# Fitting a nanobody to the YtrA repressor

An aspartate stands among leucines on one helix of YtrA, a putative bacterial transcriptional repressor of the helix-turn-helix type. That helix, its neighbouring loops and a short strand form the site considered here.

Target sequence: MPDYPPVLQIDLASELPASEQIVRGLRATLLAGQFRPGDQLPSVRQLALDLGVHHNTVAGAYRQLAEEGWLDLRRGRGATVIERPRPEPTPRAEAEFRQRLNEVVVKALAEGVPGEAVVRELKALIGKLEKGERR

Starting nanobody: QVQLVESGGGLVQAGGSLRLSCAASGFTYRVWRMEWYRQAPGKEREGGREKLVMGHGTRYADSVKGRFTISRDNAKNTVYLQMNSLKPEDTAVYYCNVLGSRSGRLGIKYWGQGTQVTVSA

In silico complex, binder last:
């Protein structure tokens, strides 16, 4: 039930650097709404000790998440979760999305992904969107 | 530093047994639990790693119930998975994880590198 705190997962078999795993893992918990605005993450020093990494690794991950709008990093206050602003929709954002989607599909085909596999994956994404699922 | 070492895997004939070990060391925080998972070859599409033990170690996945038994040596931060009556379907990489935290505000789950178990017909 909700008795457990949010969980950061670290995979020792992964080829991803620890810093990247920290960023991706924390972002996942934030996207899932497992923290509320105002919640405090562990200090850089505390998390670095718990993870067995250099404090700069955690500081870098926290800085990246702050740049993405998830955290407020204040001297003496540590890392506080903030509500991530949602940008207003613009015609430019839609056009850029369309262009990037086309590029992904074209590149996949050029790299040898079968067309039926591309169609199958796109249909799966449509299904998720029509069910109102997010991420 | 933090180490999580699975061992005891290998090749075994169907009907055989293996005992896997998972030793955890270097943790500076309180360990709440250690758990076993597995990932069969070619099963990425089906959702990745299957959790083998549930309910704080009192319930097992139906696929292994009655055949697998977990135990723990708290003094050594080591958990074991006794696997009996092995079937070819049990062929997988078996993973241990450790979950714990000092603060209680953020849990940390470490996954080991896994140990391969192969069951031949």
């Amino acid at each position: 039930m909700p008795d457990y705190p949010p969980v950061l997962q670290i995979d020792l078999a992964s080829e991803l650097p620890a810093s990247e795993q920290i960023v991706r893992g924390l972002r996942a918990t934030l996207l899932a709404g497992q923290f509320r605005p105002g919640d405090q993450l562990p200090s850089v020093r505390q998390l670095a000790l718990d993870l067995g990494v250099h404090h700069n690794t955690v500081a870098g991950a926290y800085r990246q998440l702050a740049e993405e709008g998830w955290l407020d990093l204040r001297r003496g206050r540590g890392a506080t979760v903030i509500e991530r602003p949602r940008p207003e929709p613009t015609p430019r954002a839609e056009a850029e999305f369309r262009q990037r989607l086309n590029e992904v599909v074209v590149k996949a085909l050029a790299e040898g992904v079968p067309g039926e596999a591309v169609v199958r994956e796109l249909k799966a994404l449509i299904g998720k969107l029509e069910k109102g699922e997010r991420r | 530093q933090v180490q999580l070492v699975e061992s005891g895997g290998g090749l075994v004939q169907a009907g055989g047994s293996l005992r896997l070990s998972c030793a955890a060391s270097g943790f500076t925080y309180r360990v709440w639990r250690m758990e076993w998972y597995r990932q069969a070859p070619g099963k990425e599409r089906e959702g990745g790693r299957e959790k083998l033990v549930m309910g704080h170690g009192t319930r097992y996945a139906d696929s292994v119930k009655g055949r697998f038994t977990i135990s723990r040596d708290n003094a050594k931060n080591t958990v074991y998975l006794q696997m009996n009556s092995l079937k070819p379907e049990d062929t997988a990489v078996y993973y241990c994880n450790v979950l714990g935290s000092r603060s209680g505000r953020l849990g940390i789950k470490y996954w080991g590198q896994g140990t391969q178990v192969t069951v031949s017909a």

Every structure and outcome below comes from computation, with no affinity measured. Residues are numbered sequentially along each chain rather than by an antibody scheme.

In the starting model, the nanobody's CDR3 loop pairs its backbone with the target's strand, Leu8 to Ile10, and reaches the helix at the aspartate, Asp50. Each trial edits the template, meaning the best design so far.

## The strand and the helix

The first trial makes K109R in CDR3, where Lys109 forms backbone hydrogen bonds with the target's Leu8 and Ile10 and rests against Gln9. Introduce it and predicted binding improves, so the template takes it up. Arginine keeps the same contacts, which leaves the gain unexplained.

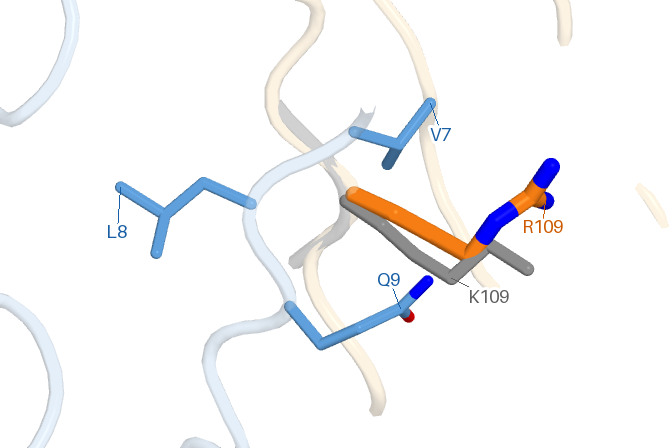
K109R beside target Val7, Leu8 and Gln9, with the old side chain gray, the new one orange and the target's residues blue. These views use one predicted model apiece and draw its polar contacts as dashes; the description keeps to bonds found in a majority of the models.

Next, R102N replaces a CDR3 arginine that holds the target's Asp50 by a salt bridge and a backbone hydrogen bond. Following this edit, the nanobody is expected to bind more tightly, and it becomes the template. Asn102 keeps the backbone bond and lies against Asp50, adding another hydrogen bond, while the binder's Leu106 gains target Phe35. A compact amide may fit here better than a long, flexible cation.

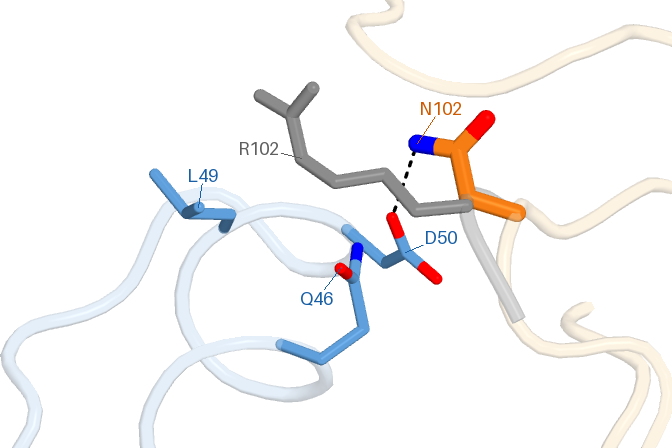
R102N near target Gln46, Leu49 and Asp50.

L106F enlarges a CDR3 leucine seated among the target's Leu8, Leu26, Phe35, Pro42 and Leu47. Carrying it, the modelled complex appears far less stable than the template, and leucine stays. The ring retains those partners and adds Pro6 and Leu41, but the binder's Ser103 and Gln113 lose contacts. The hydrophobic pocket may accept extra bulk only by disturbing the surrounding fit.

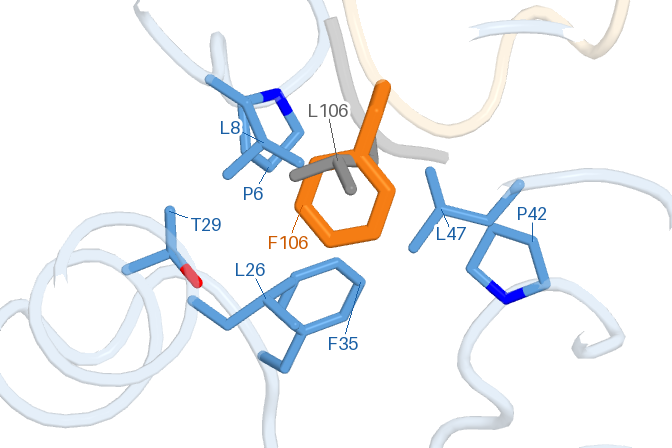
L106F among target Leu8, Leu26, Phe35, Pro42 and Leu47.

G107Y and Y110F come together in CDR3. Gly107 bonds to the backbone of target Pro6 and Leu8, while Tyr110 touches target Ile10, Leu12 and Leu51 and hydrogen-bonds to the backbone of the last. Introduce both and the result is better predicted binding, so both are kept. Tyr107 preserves the backbone bonds and covers target Pro5, which the binder's Trp32 releases. Phe110 keeps its packing without the hydrogen bond. A ring against proline is plausibly favorable, but neither edit can be credited alone.

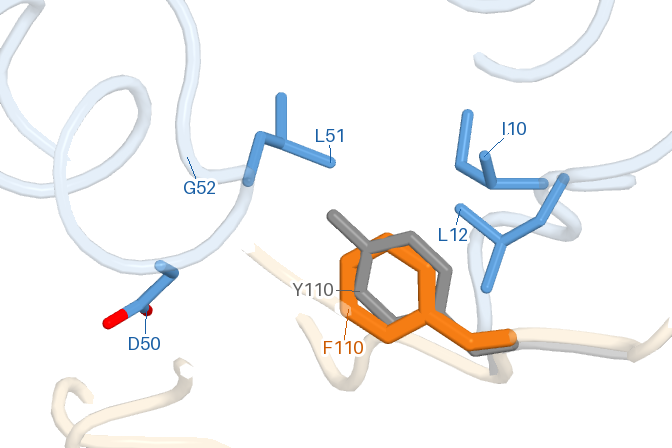
Y110F beside target Ile10, Leu12 and Leu51.

## The rim and the hydrophobic pocket

R105V and R109D remove two CDR3 arginines. Arg105 only grazes the target's loops, including Gln40 to Pro42, whereas Arg109 pairs with the strand beside target Gln9. Following these edits, predicted binding is far weaker, and the template stands. No reliable pose emerges, so contacts cannot explain the loss.

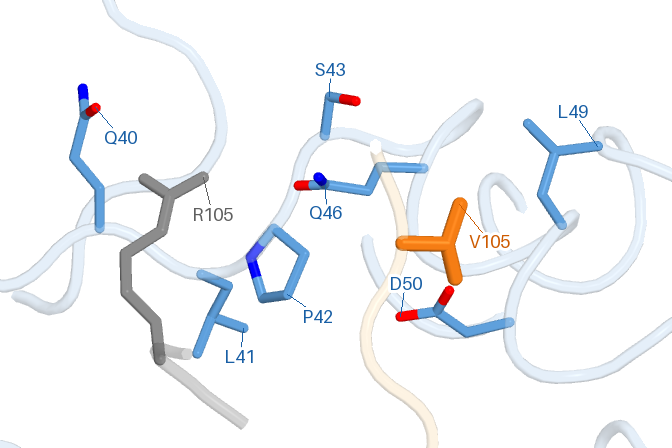
R105V laid onto the template's pose, near target Gln40, Pro42 and Gln46.

In CDR1, Y29K replaces a tyrosine that leans on the target's Asp50 and bonds to its backbone. With lysine, the computed complex appears less stable, and the edit is dropped. Lys29 forms a salt bridge with Asp50, but the binder's Leu106 loses target Phe35 and Leu47. An ion pair apparently does not repay the lost packing.

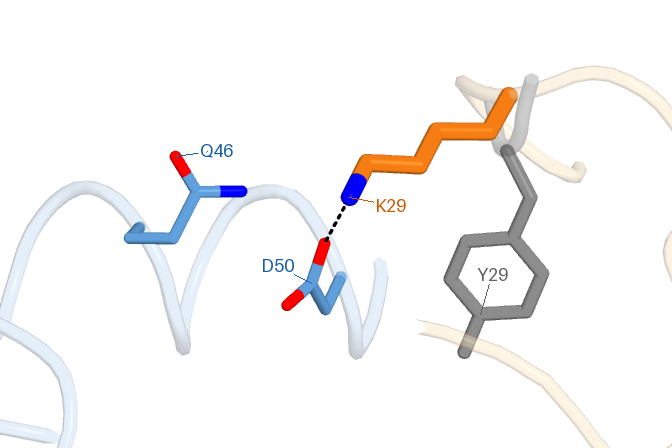
Y29K near target Gln46 and Asp50, with the template laid onto the new pose.

R105V now comes alone, replacing the arginine that skims the target's loops. Introduce it and predicted binding hardly shifts, so the template keeps Arg105. Valine settles against target Pro42 to no evident benefit. This points to R109D, alone or in combination, as the source of the earlier pair's loss.

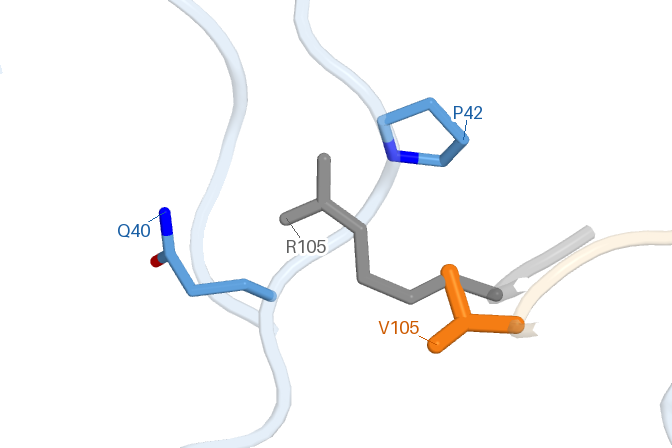
R105V near target Gln40 and Pro42, with the template laid onto the new pose.

L106Q and R109Y change the leucine in the target's pocket and the arginine along its strand. Following them, the nanobody is expected to bind far less tightly, and neither is kept. The model cannot place it with confidence. Burying a polar amide among nonpolar residues is a likely cost, though the tyrosine may contribute.

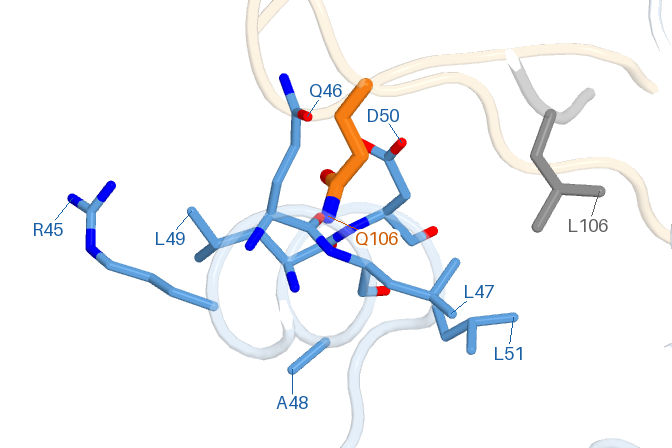
L106Q laid onto the template's pose, near target Gln46, Leu47 and Asp50.

## The proline-bearing loops

G104W, Y107E and F110Y are tried together in CDR3. Gly104 merely brushes target Pro5, Tyr107 rests on that proline, and Phe110 meets target Ile10, Leu12 and Leu51. Carrying all three, the modelled complex appears more stable, and this design becomes the template.

The pose shifts, placing Trp104 against the target's Leu41, Pro42 and Gln46. Glu107 touches target Val7 and keeps the backbone bond to Leu8, while Tyr110 packs only against target Ile10. The binder's Thr28 gains a hydrogen bond to target Asp50, and its Arg49 a salt bridge to target Asp11. The broad indole plausibly supplies a new anchor, though this trial does not separate the edits.

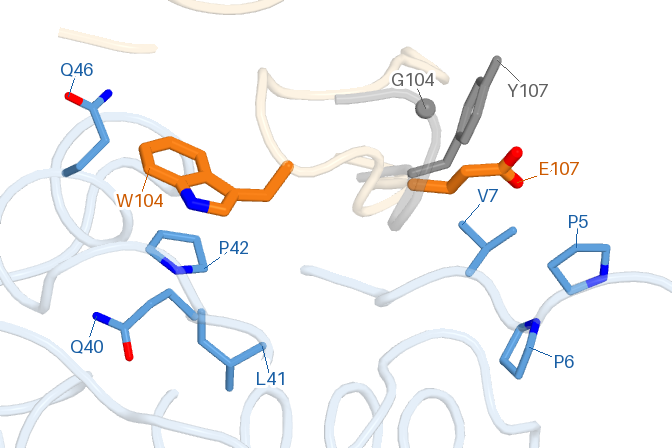
Y107E and G104W near target Val7, Leu41, Pro42 and Gln46, with the earlier binder laid onto the new pose.

L99Y, W104I and E107W replace that tryptophan and two CDR3 residues touching target Val7. Introduce them and predicted binding declines steeply, leaving the template unchanged. Tyr99 adds target Tyr4 and Trp107 reaches target Pro5, but Ile104 makes almost no contact. The pose moves and the new Thr28 and Arg49 bonds vanish, suggesting that rings elsewhere do not make up for the one at 104.

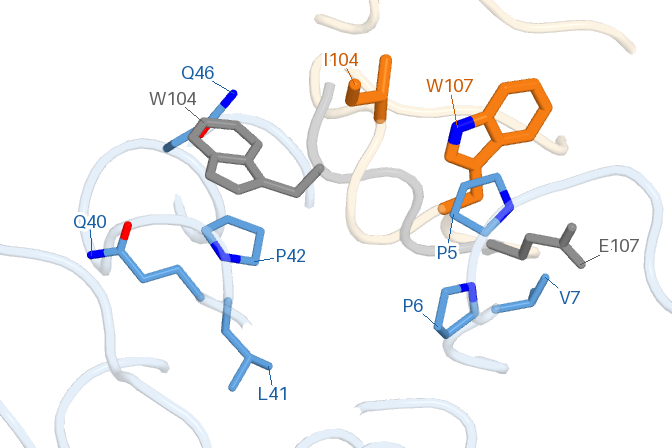
E107W and W104I near target Pro5, Val7, Pro42 and Gln46.

## The aspartates and their nonpolar neighbours

R49A and I108S remove the framework's salt bridge to target Asp11 and a CDR3 isoleucine lying on target Leu51. Following both, binding is predicted to be far weaker, and they are discarded. With no dependable pose, the lost charge and the lost hydrophobic surface both remain possible causes.

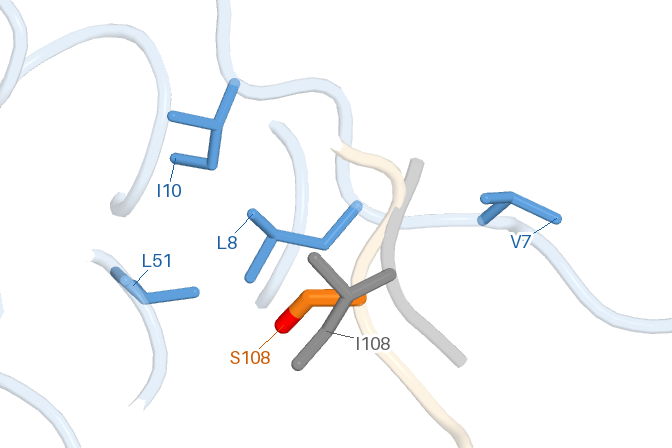
I108S laid onto the template's pose, near target Leu8, Ile10 and Leu51.

N102S shortens the side chain that hydrogen-bonds to target Asp50. Carrying serine, the computed complex appears less stable, so asparagine remains. Ser102 scarcely reaches the aspartate, and the binder's Trp104 loses target Gln46. Given the earlier result with arginine, asparagine seems to offer a suitable intermediate reach.

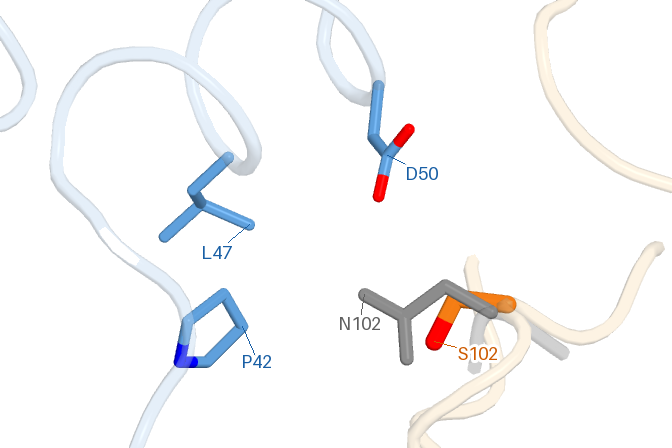
N102S near target Pro42, Leu47 and Asp50.

Y29K returns with L106Y, altering residues that now touch the target's Asp50 and Leu26, respectively. Introduce the pair and what follows is a large fall in predicted binding, so the template holds. The pose is uncertain, but the result agrees with the earlier losses from lysine at 29 and a ring at 106.

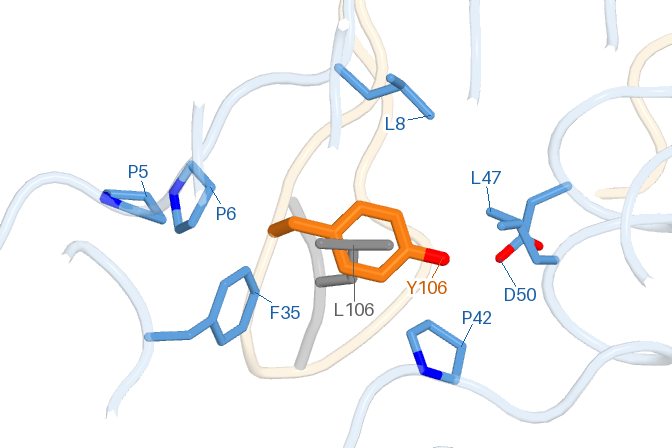
L106Y among target Leu8, Phe35, Pro42 and Leu47.

## The surface beneath CDR3

W104N changes only the tryptophan lying across the target's Leu41, Pro42 and Gln46. Following it, the nanobody is expected to bind far less tightly, and tryptophan stays. Asn104 leaves that patch and just grazes target Pro5, while the pose shifts and the binder's Thr28 and Arg49 again lose their bonds. This single edit supports the inference that the indole holds the wider arrangement in place.

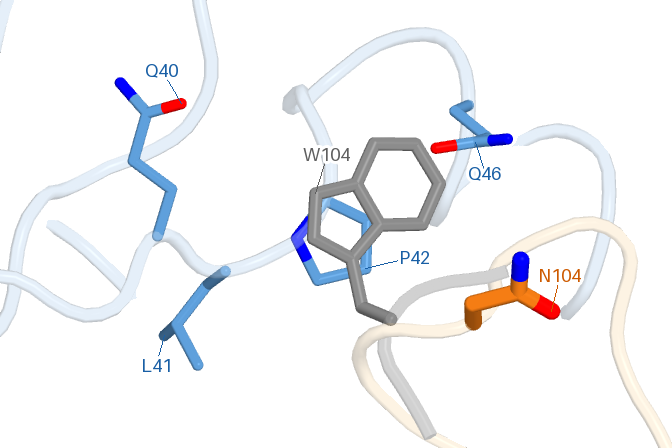
W104N near target Gln40, Leu41, Pro42 and Gln46.

R105L and I108F replace an arginine that now makes a backbone hydrogen bond with target Gln34 and the isoleucine on target Leu51. Carrying both, the modelled complex appears far less stable, and neither is adopted. No trustworthy pose is available. The ring may crowd the space between strand and helix, but its effect is not isolated.

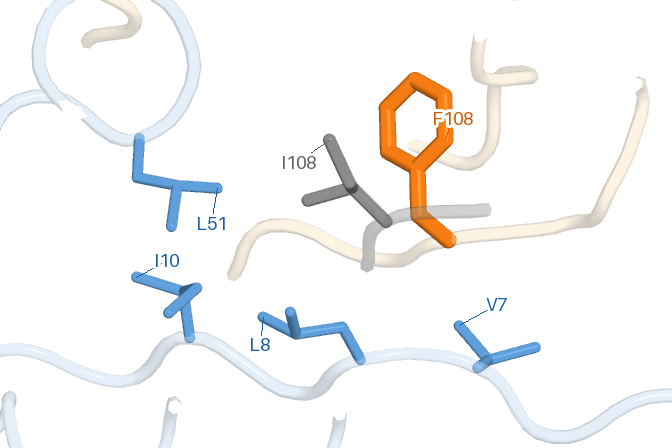
I108F laid onto the template's pose, near target Leu8, Ile10 and Leu51.

R105Q and E107V alter the same arginine and the glutamate beside target Val7 and Leu8. Introduce them and predicted binding drops sharply, so the template is retained. Gln105 meets target Gln40 and Pro42, while Val107 keeps its partners and adds target Pro5 and a backbone bond to Pro6. These added contacts do not explain the decline.

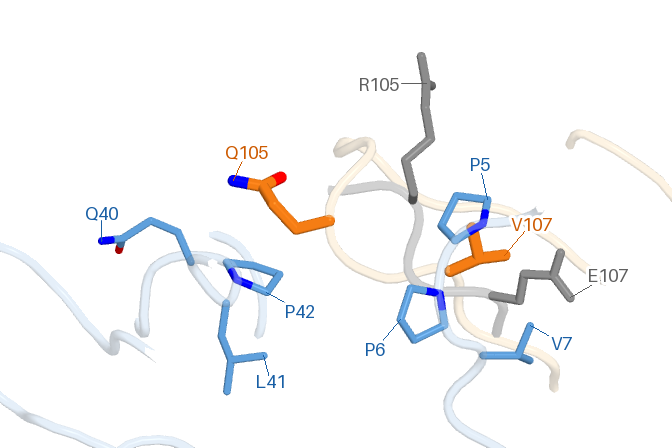
E107V and R105Q near target Pro5, Val7, Gln40 and Pro42.

## The whole interface

The best design is the template established in the ninth trial. It differs from the start by R102N, G104W, G107E and K109R, and is predicted to bind far better, with a confidently modelled interface.

Final nanobody: QVQLVESGGGLVQAGGSLRLSCAASGFTYRVWRMEWYRQAPGKEREGGREKLVMGHGTRYADSVKGRFTISRDNAKNTVYLQMNSLKPEDTAVYYCNVLGSNSWRLEIRYWGQGTQVTVSA

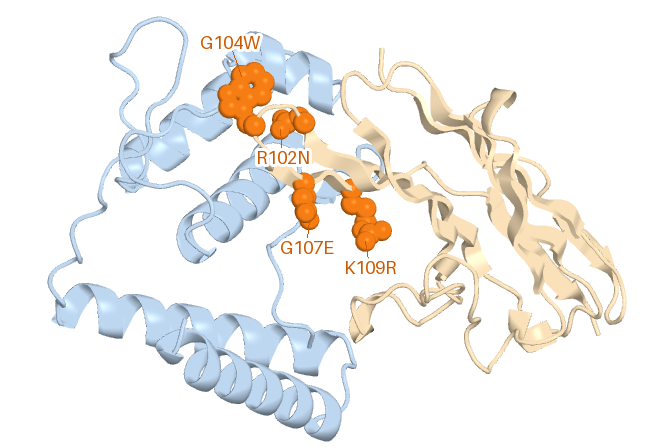
The final complex, with the target pale blue, the binder pale orange and side chains that differ from the start shown as orange spheres.

The predictions favor a binder whose backbone at 107, 109 and 111 pairs with the target's strand, with arginine at 109. They favor tryptophan at 104 over the target's Leu41, Pro42 and Gln46, and leucine at 106 facing target Leu26. Isoleucine at 108 appears to suit target Leu51, although it is changed only in paired edits. At the target's Asp50, they prefer the neutral Asn102 and Tyr29 to the positive side chains tried.

They disfavor smaller residues at 104, serine at 102 and rings at 106. Combined edits also caution against glutamine at 106, serine or phenylalanine at 108, and aspartate at 109. On this surface, extra contacts or an opposite charge do not by themselves improve predicted binding.